# Variants of a helical minibinder against a Neisseria glycosyltransferase

The starting design was a 72-residue minibinder that laid two helices against a mostly helical surface of its target, a glycosyltransferase family 4 protein from Neisseria. Every binding verdict here came from a prediction of the interface, and the structures too were computed rather than measured.

Target sequence: MELKIDIATNNFKHGGGTESYTLDLVKGLNRQNITPTVYATKFDHGIPEYAMIEPRLIDQRRTPKKLRSFLFSSRLAQTRKNSAAKLVACHHADYADLLICGGTHLGYLHHMAQKPNLLDRLAIRRNRSNYATAKSIMAHSHMMQHELVGLYGVPPERIQVAPPPAPVRTLRSTPTRTTRRWSQ

Starting design: SEEKEARLKALRKELKNMKKDLKLLQRYYQKLMDDGPDSDDNKLDIAELEIQIGEMKEFIAAQKAEIAAVAA

Modelled complex:
């Protein structure tokens, strides 16, 4: 039976850490002759990786902007209702087979020395649900692993640490060292 | 003390904002309930909003308790 992969992300585009991780994952899957189905709220049709996926739009047009992050998981589940594929979540989703963690909301607030407001408290509760329902969690650094364990109480045995791929120019400047480029 | 009064003012302002956010969730929840609670488009969102409304009410109750504790 052929392996079927669904990827969930917010924006499918060139961008920050989460966006870059998603694109690297797609390229890695393509090198293995796997065309993932990508569920996202927005797609940049102009990037090369768009040709490597089956895109599925998560429609949030009727959802008030302030509530979109809180309803992402339910909109994803509705959009995926006929899918039996394994789920790799790069954004807030419950019941992922693999959840990619590039940072936590509570960790961000602690770093910025900020008290959570009400929406922050809801986001923390959603993060707890995402982590509790995931089969496995991939943290892209040891700092993220410490956040998951220390701030959210995630059992360490459910966490794998895989640093994100180094930028190409960094790899070119590092003499003869093997680096796991896309494993996070 | 001035520090106590400043903290109470901040906590009460935060409570007012929390109640405003709760009303936003409740209004959208009611809109989806009016549109059709059993439709495939709305059913999962309604269930998630019920959870979040309950959580907001818990946080608001905790905020009220903190205000009472600081005022004492």
């Amino acid at each position: 039976m052929e392996l079927k992969i669904d990827i969930a992300t917010n924006n499918f585009k060139h961008g920050g850490g989460t966006e870059s991780y998603t694109l690297d994952l797609v390229k890695g899957l393509n090198r293995q002759n796997i065309t993932p189905t990508v569920y996202a709220t927005k797609f940049d049709h102009g990037i090369p990786e768009y040709a490597m996926i089956e895109p599925r739009l998560i429609d949030q047009r009727r959802t008030p902007k302030k509530l979109r992050s809180f309803l992402f998981s339910s909109r994803l589940a509705q959009t995926r209702k006929n899918s039996a594929a394994k789920l790799v979540a790069c954004h807030h989703a419950d019941y992922a087979d693999l959840l990619i963690c590039g940072g936590t909301h509570l960790g961000y607030l602690h770093h910025m020395a900020q008290k959570p407001n009400l929406l922050d408290r809801l986001a923390i509760r959603r993060n707890r649900s995402n982590y509790a329902t995931a089969k496995s969690i991939m943290a892209h650094s040891h700092m993220m692993q410490h956040e998951l364990v220390g701030l959210y109480g995630v059992p360490p045995e459910r966490i794998q640490v895989a640093p994100p791929p180094a930028p190409v120019r960094t790899l070119r400047s590092t003499p003869t060292r093997t680096t796991r480029r896309w494993s996070q | 003390s001035e520090e106590k009064e400043a903290r109470l003012k901040a906590l009460r302002k935060e409570l007012k904002n929390m109640k405003k956010d709760l009303k936003l969730l409740q209004r959208y929840y009611q809109k989806l309930m009016d549109d059709g609670p059993d439709s495939d488009d709305n059913k999962l969102d309604i269930a998630e909003l019920e959870i979040q409304i309950g959580e907001m009410k818990e946080f608001i109750a905790a905020q009220k308790a903190e205000i009472a504790a600081v005022a004492a």

On the binder's first helix, Leu24, Leu25 and Tyr28 gathered around target Leu67. On the second, Asn42 and Asp45 made polar contacts with target Arg62, Ser74 and Arg75, while Glu48 and Leu49 rested on target Leu71. Farther along, binder Met56 and Phe59 covered target Leu118 and Leu122, and binder Glu55 and Glu58 paired with target Arg125. Each candidate was made from the running best and compared with it.

## Glutamate 14 to glutamine and phenylalanine 59 to tyrosine

Binder Glu14 only grazed target Asn117 and Arg121, whereas Phe59 lay against target Leu118, Arg121, Leu122 and Arg125. With glutamine and tyrosine in their places, the candidate was predicted to bind worse. It could not be positioned reliably. The added hydroxyl may have suited the leucine patch poorly, but neither mutation was tested alone.

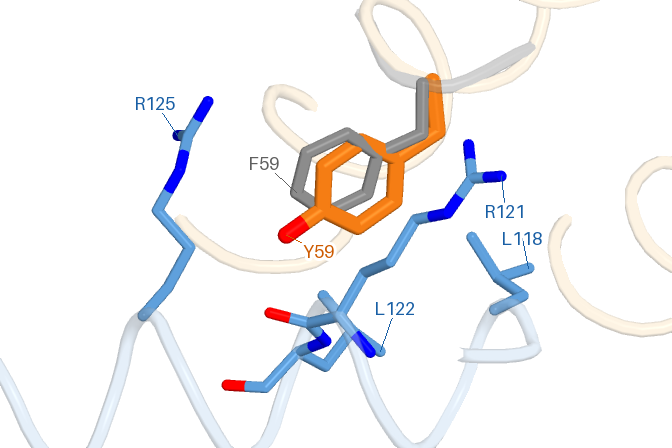
Phenylalanine 59 (gray) to tyrosine (orange), overlaid on the earlier pose, with target Leu118, Arg121, Leu122 and Arg125 in blue. In every panel, a dashed line is a polar contact in that particular model; a bond that most other predictions lack is treated as absent in the text.

## Glutamate 66 to aspartate

Glu66, on the binder's second helix, had no lasting contact with the target. The predicted effect of shortening it was negative, and no dependable pose emerged. The contacts did not explain this, though aspartate generally favors helices less than glutamate does.

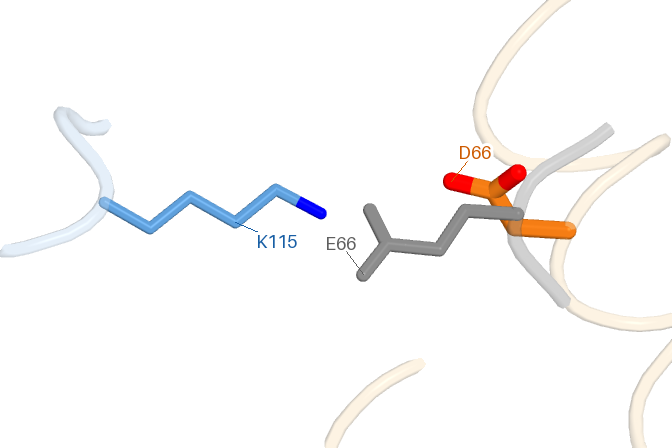
Glutamate 66 to aspartate, shown with target Lys115.

## Leucine 44 to methionine and aspartate 45 to asparagine

Binder Leu44 touched target Ala77 and Gln78, while Asp45 made a hydrogen bond to target Ser74 and a salt bridge to Arg75. Together these mutations were predicted to impair binding, and the binder's placement became uncertain. Asparagine lacks the charge needed for that bridge, a plausible cause, although methionine may have contributed.

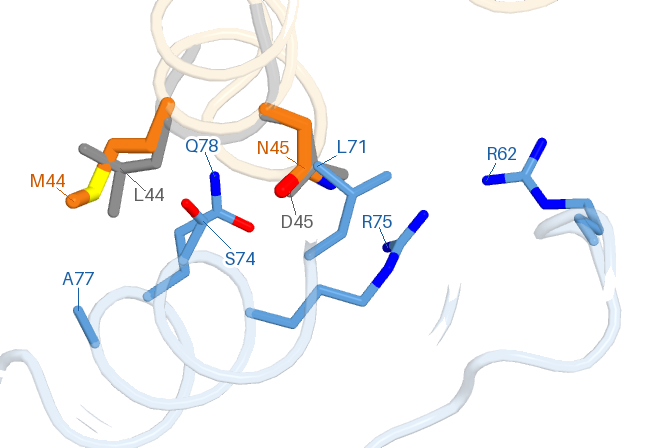
Leucine 44 to methionine and aspartate 45 to asparagine, with target Ser74, Arg75, Ala77 and Gln78.

## Arginine 27 to lysine and phenylalanine 59 to aspartate

Arg27, on the binder's first helix, made no steady contact, while Phe59 occupied the patch around target Leu118 and Leu122. This candidate was predicted to bind worse. There was no trustworthy pose to inspect, but exchanging an aromatic ring for a small, charged group probably sacrificed nonpolar packing.

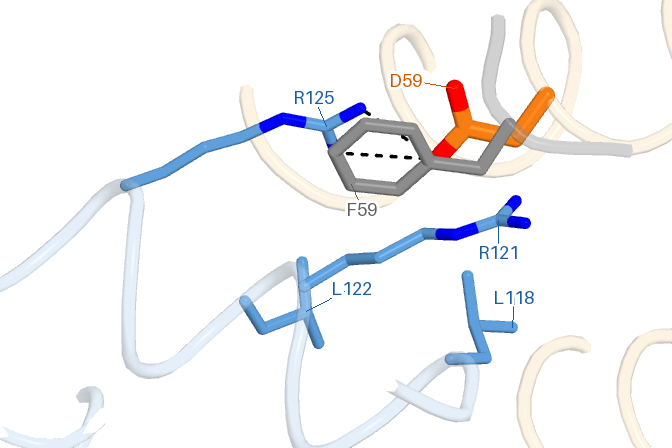
Phenylalanine 59 to aspartate, with target Leu118, Arg121, Leu122 and Arg125.

## Aspartate 40 to glycine

Asp40, in the binder's loop, formed a salt bridge with target Lys81. Glycine left predicted binding about the same, so the start remained the running best. The bridge disappeared, while binder Asp21 and Glu55 picked up target Leu119 and Leu122, respectively. Perhaps the bridge was worth little, or those contacts offset it.

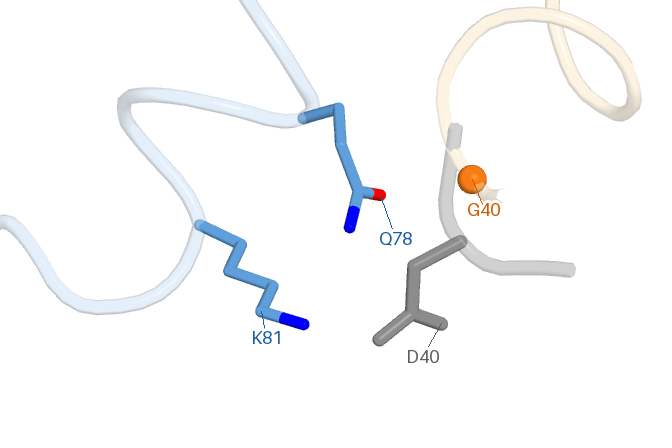
Aspartate 40 to glycine, with target Gln78 and Lys81.

## Aspartate 41 to glutamate and glutamate 48 to lysine

Asp41, in the binder's loop, had a backbone hydrogen bond with target Arg75. Binder Glu48 rested on target Leu71 and paired with Arg126. The candidate was predicted to bind far better and became the running best, carrying both mutations forward.

Glu41 kept the hydrogen bond and added a salt bridge to target Arg75, plausibly through its longer reach. Lys48 stayed on target Leu71 but paired with Asp94 instead. Elsewhere, binder Gln52 shifted its packing from target Phe70 to Leu122, which binder Phe59 released. Either mutation could have supplied the gain.

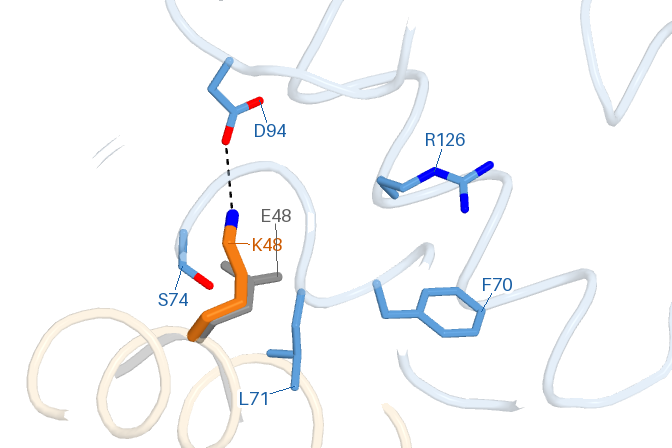
Glutamate 48 to lysine, with target Leu71, Asp94 and Arg126.

## Lysine 43 to alanine and aspartate 45 to proline

Binder Lys43 had no regular target partner, while Asp45 engaged target Ser74 and Arg75. The predicted effect was strongly negative, with no reliable pose. Proline removes the carboxylate and cannot donate a backbone hydrogen bond, so it may have disturbed both these contacts and the second helix.

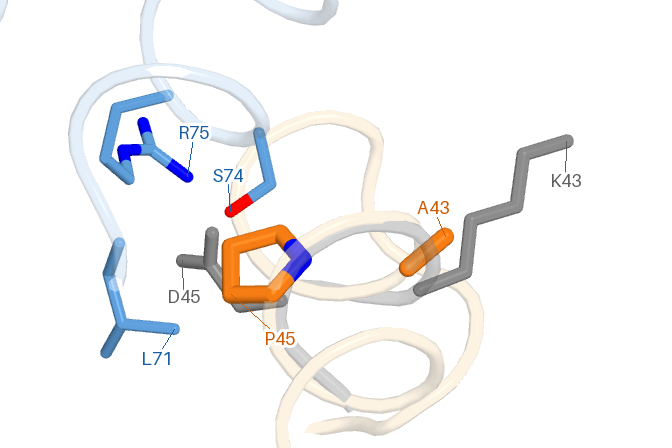
Lysine 43 to alanine and aspartate 45 to proline, overlaid on the earlier pose with target Leu71, Ser74 and Arg75.

## Lysine 48 to serine and leucine 49 to tryptophan

Both binder residues leaned on target Leu71, and Lys48 also paired with target Asp94. Replacing them was predicted to impair binding severely. The arrangement of the complex was left in doubt. Serine may have been too short to cover the leucine, tryptophan too bulky to fit beside it, or both.

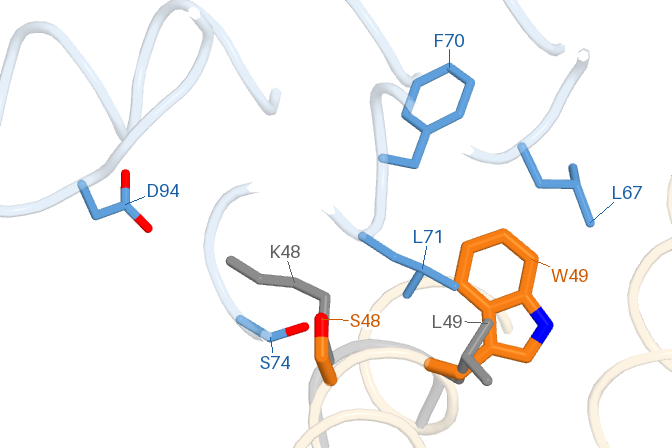
Lysine 48 to serine and leucine 49 to tryptophan, with target Phe70, Leu71 and Asp94.

## Aspartate 21 to leucine and aspartate 35 to glutamate

On the binder's first helix, Asp21 paired with target Lys66 and touched Leu119, while binder Asp35 paired with target Arg62. The predicted effect was positive, and both mutations entered the running best.

Leu21 now met target Phe70, and Glu35 preserved the bridge to Arg62. Binder Glu14 gained contacts with target Leu118, while binder Phe59 moved from that leucine to Leu122. A nonpolar residue at position 21 probably suited these hydrophobic surroundings, though its share was not isolated.

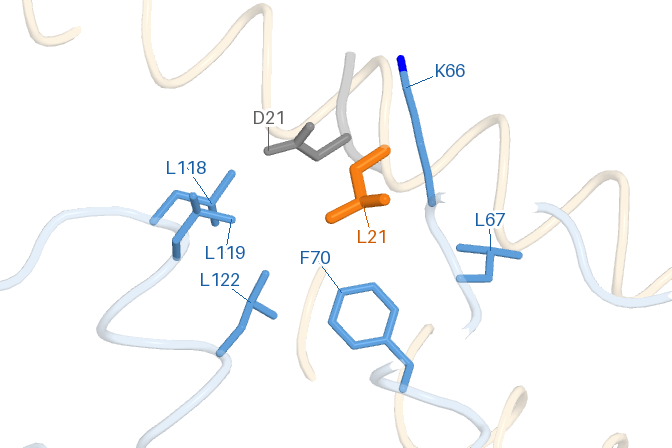
Aspartate 21 to leucine, with target Lys66, Phe70, Leu118 and Leu119.

## Aspartate 45 to tryptophan

Binder Asp45 hydrogen-bonded to target Ser74 and lay against Arg75 in a salt bridge. With tryptophan there, the candidate was predicted to bind far worse and could not be placed with confidence. This single mutation showed that the position mattered, presumably through charge, size or both.

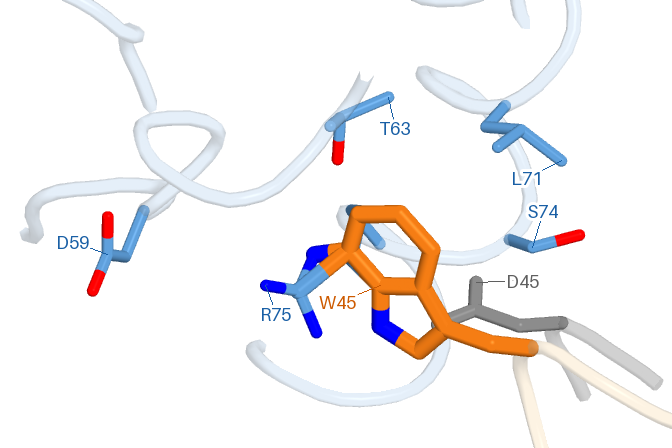
Aspartate 45 to tryptophan, with target Leu71, Ser74 and Arg75.

## Lysine 48 to glutamine

Binder Lys48 contacted target Leu71 and Asp94. The predicted effect of glutamine was roughly neutral, and lysine was retained. Gln48 still covered Leu71 but had no salt bridge, suggesting that the bridge was dispensable. The earlier gain may therefore have owed more to binder Glu41, or to removing a negative charge near target Asp94.

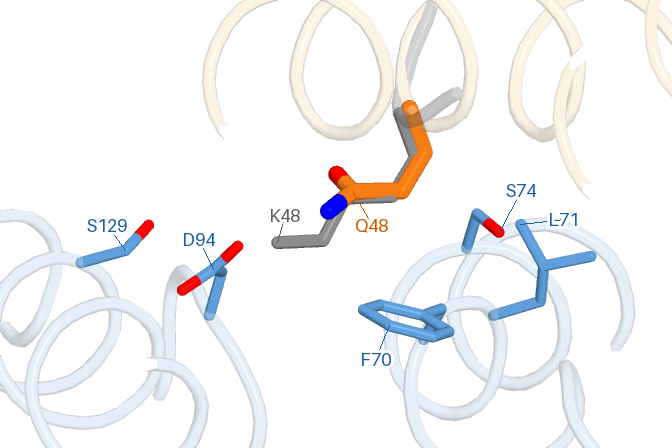
Lysine 48 to glutamine, with target Leu71, Ser74 and Asp94.

## Leucine 25 to phenylalanine

Leu25, on the binder's first helix, touched only target Leu67. Phenylalanine was predicted to improve binding and joined the running best. Its ring kept that contact and reached target Phe70 and Leu122, apparently filling hydrophobic space between target helices. Binder Leu21 also gained target Leu118 and Leu119, although binder Phe59 lost Leu122.

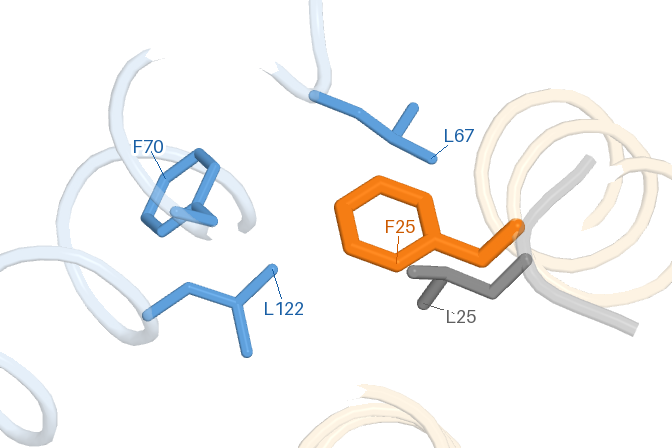
Leucine 25 to phenylalanine, with target Leu67, Phe70 and Leu122.

## Asparagine 42 to glutamine

Asn42, at the start of the binder's second helix, hydrogen-bonded to target Arg62. Lengthening it by one carbon had a large negative predicted effect. Gln42 found no stable partner, binder Glu41 lost its backbone hydrogen bond with target Arg75, and binder Leu44 left target Ser74 and Ala77. The shorter amide seemed to hold this region in register.

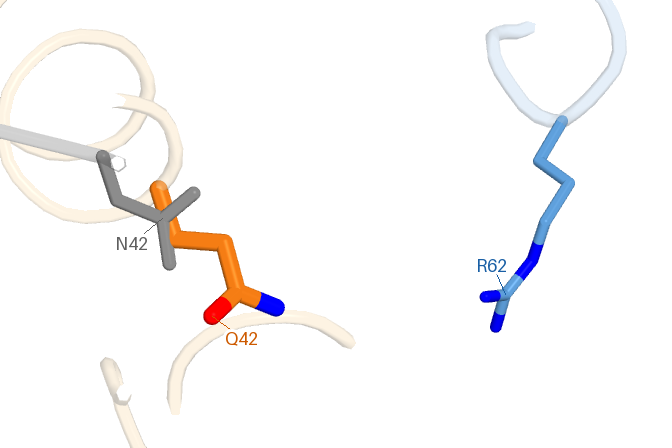
Asparagine 42 to glutamine, with target Arg62.

## Glutamate 41 to aspartate and leucine 44 to alanine

Binder Glu41 engaged target Arg75, and Leu44 sat on target Ser74 and Ala77. Shortening both was predicted to impair binding. Asp41 kept the salt bridge but not the backbone hydrogen bond, while Ala44 contacted target Ser74 and Arg75 and no longer reached Ala77. Binder Asp45 lost its hydrogen bond to Ser74, and binder Phe25 lost target Phe70. The smaller side chains may have let the binder shift.

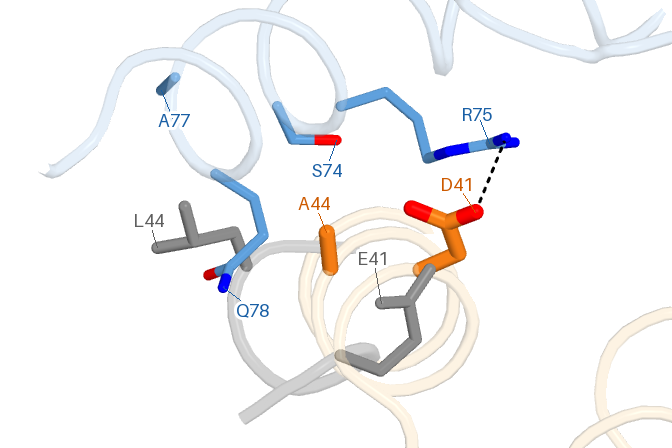
Glutamate 41 to aspartate and leucine 44 to alanine, with target Ser74, Arg75, Ala77 and Gln78.

## Leucine 49 to lysine

Binder Leu49 nestled against target Leu71. The lysine candidate was predicted to bind much worse. Lys49 hydrogen-bonded to target Ser74 instead, while binder Glu41 lost its bonds to target Arg75 and binder Leu24 left target Leu67. A charged group probably fitted this nonpolar spot poorly and unsettled the wider interface.

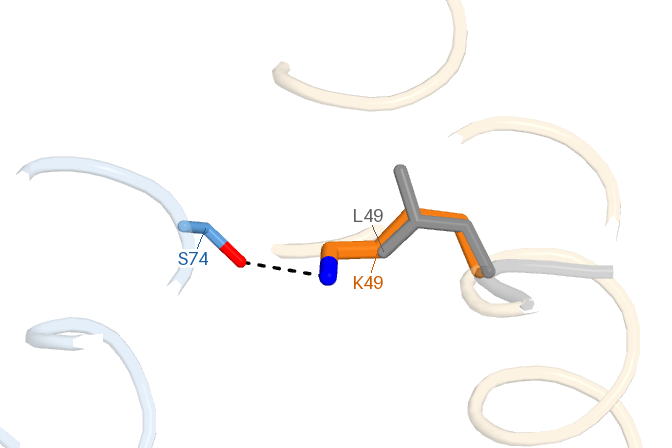
Leucine 49 to lysine, with target Ser74 and the old binder overlaid on the new pose.

## Tyrosine 28 to threonine and aspartate 45 to leucine

Binder Tyr28 spanned target Thr63, Pro64, Leu67 and Leu71, while Asp45 bonded to target Ser74 and Arg75. The predicted effect of the pair was negative. Thr28 reached only target Leu67, and Leu45 lay against target Leu71 and Arg75 without the polar bonds. Reduced coverage, lost charge pairing or both could have been responsible.

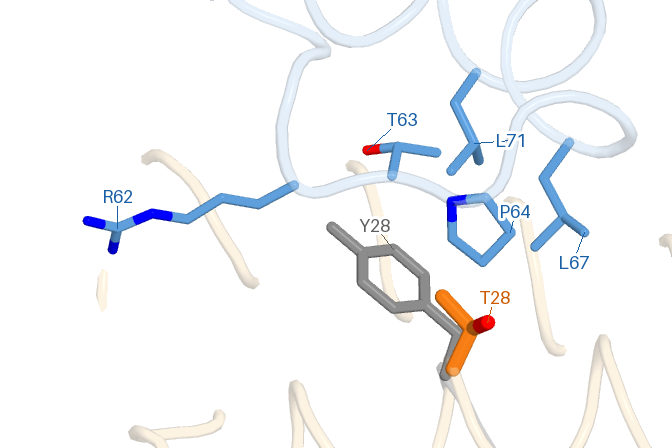
Tyrosine 28 to threonine, with target Thr63, Pro64, Leu67 and Leu71.

## The final design and what the predictions favored

The overall best combined aspartate 21 to leucine, leucine 25 to phenylalanine, aspartate 35 to glutamate, aspartate 41 to glutamate and glutamate 48 to lysine. It was predicted to bind far better than the start, with a confidently modelled interface.

Final design: SEEKEARLKALRKELKNMKKLLKLFQRYYQKLMDEGPDSDENKLDIAKLEIQIGEMKEFIAAQKAEIAAVAA

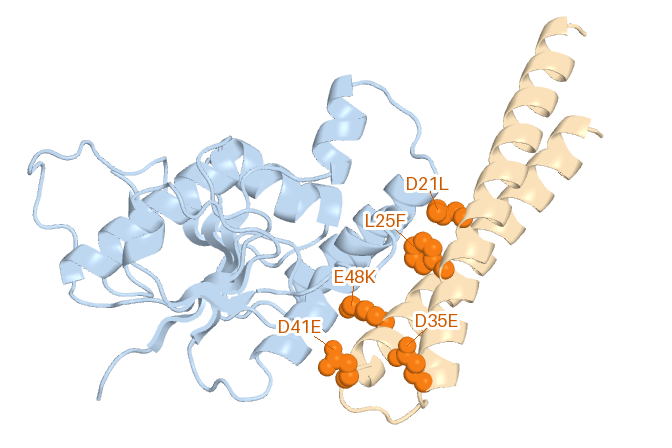
The final complex, with the target pale blue, the binder pale orange and side chains that differ from the start as orange spheres.

The predictions favored hydrophobic cover for the target's leucine-rich surface and Phe70. On the binder, that meant phenylalanine at 25 and leucine at 49, each supported by a single mutation. Paired mutations also pointed, less firmly, to leucines at 21 and 44, tyrosine at 28 and phenylalanine at 59.

Beside that core, the favored designs gave the target's arginines polar partners of suitable length: binder Glu35 and Asn42 for Arg62, and binder Glu41 and Asp45 for Arg75. Binder Glu55 and Glu58 met target Arg125 but were never varied. Binder position 48 accepted lysine or glutamine, and position 40 tolerated glycine in the starting design.

The predictions argued most clearly against lengthening binder Asn42, replacing Asp45 with a bulky ring or putting lysine at 49. They also disfavored aspartate at 66, even though the original residue there made no steady contact with the target.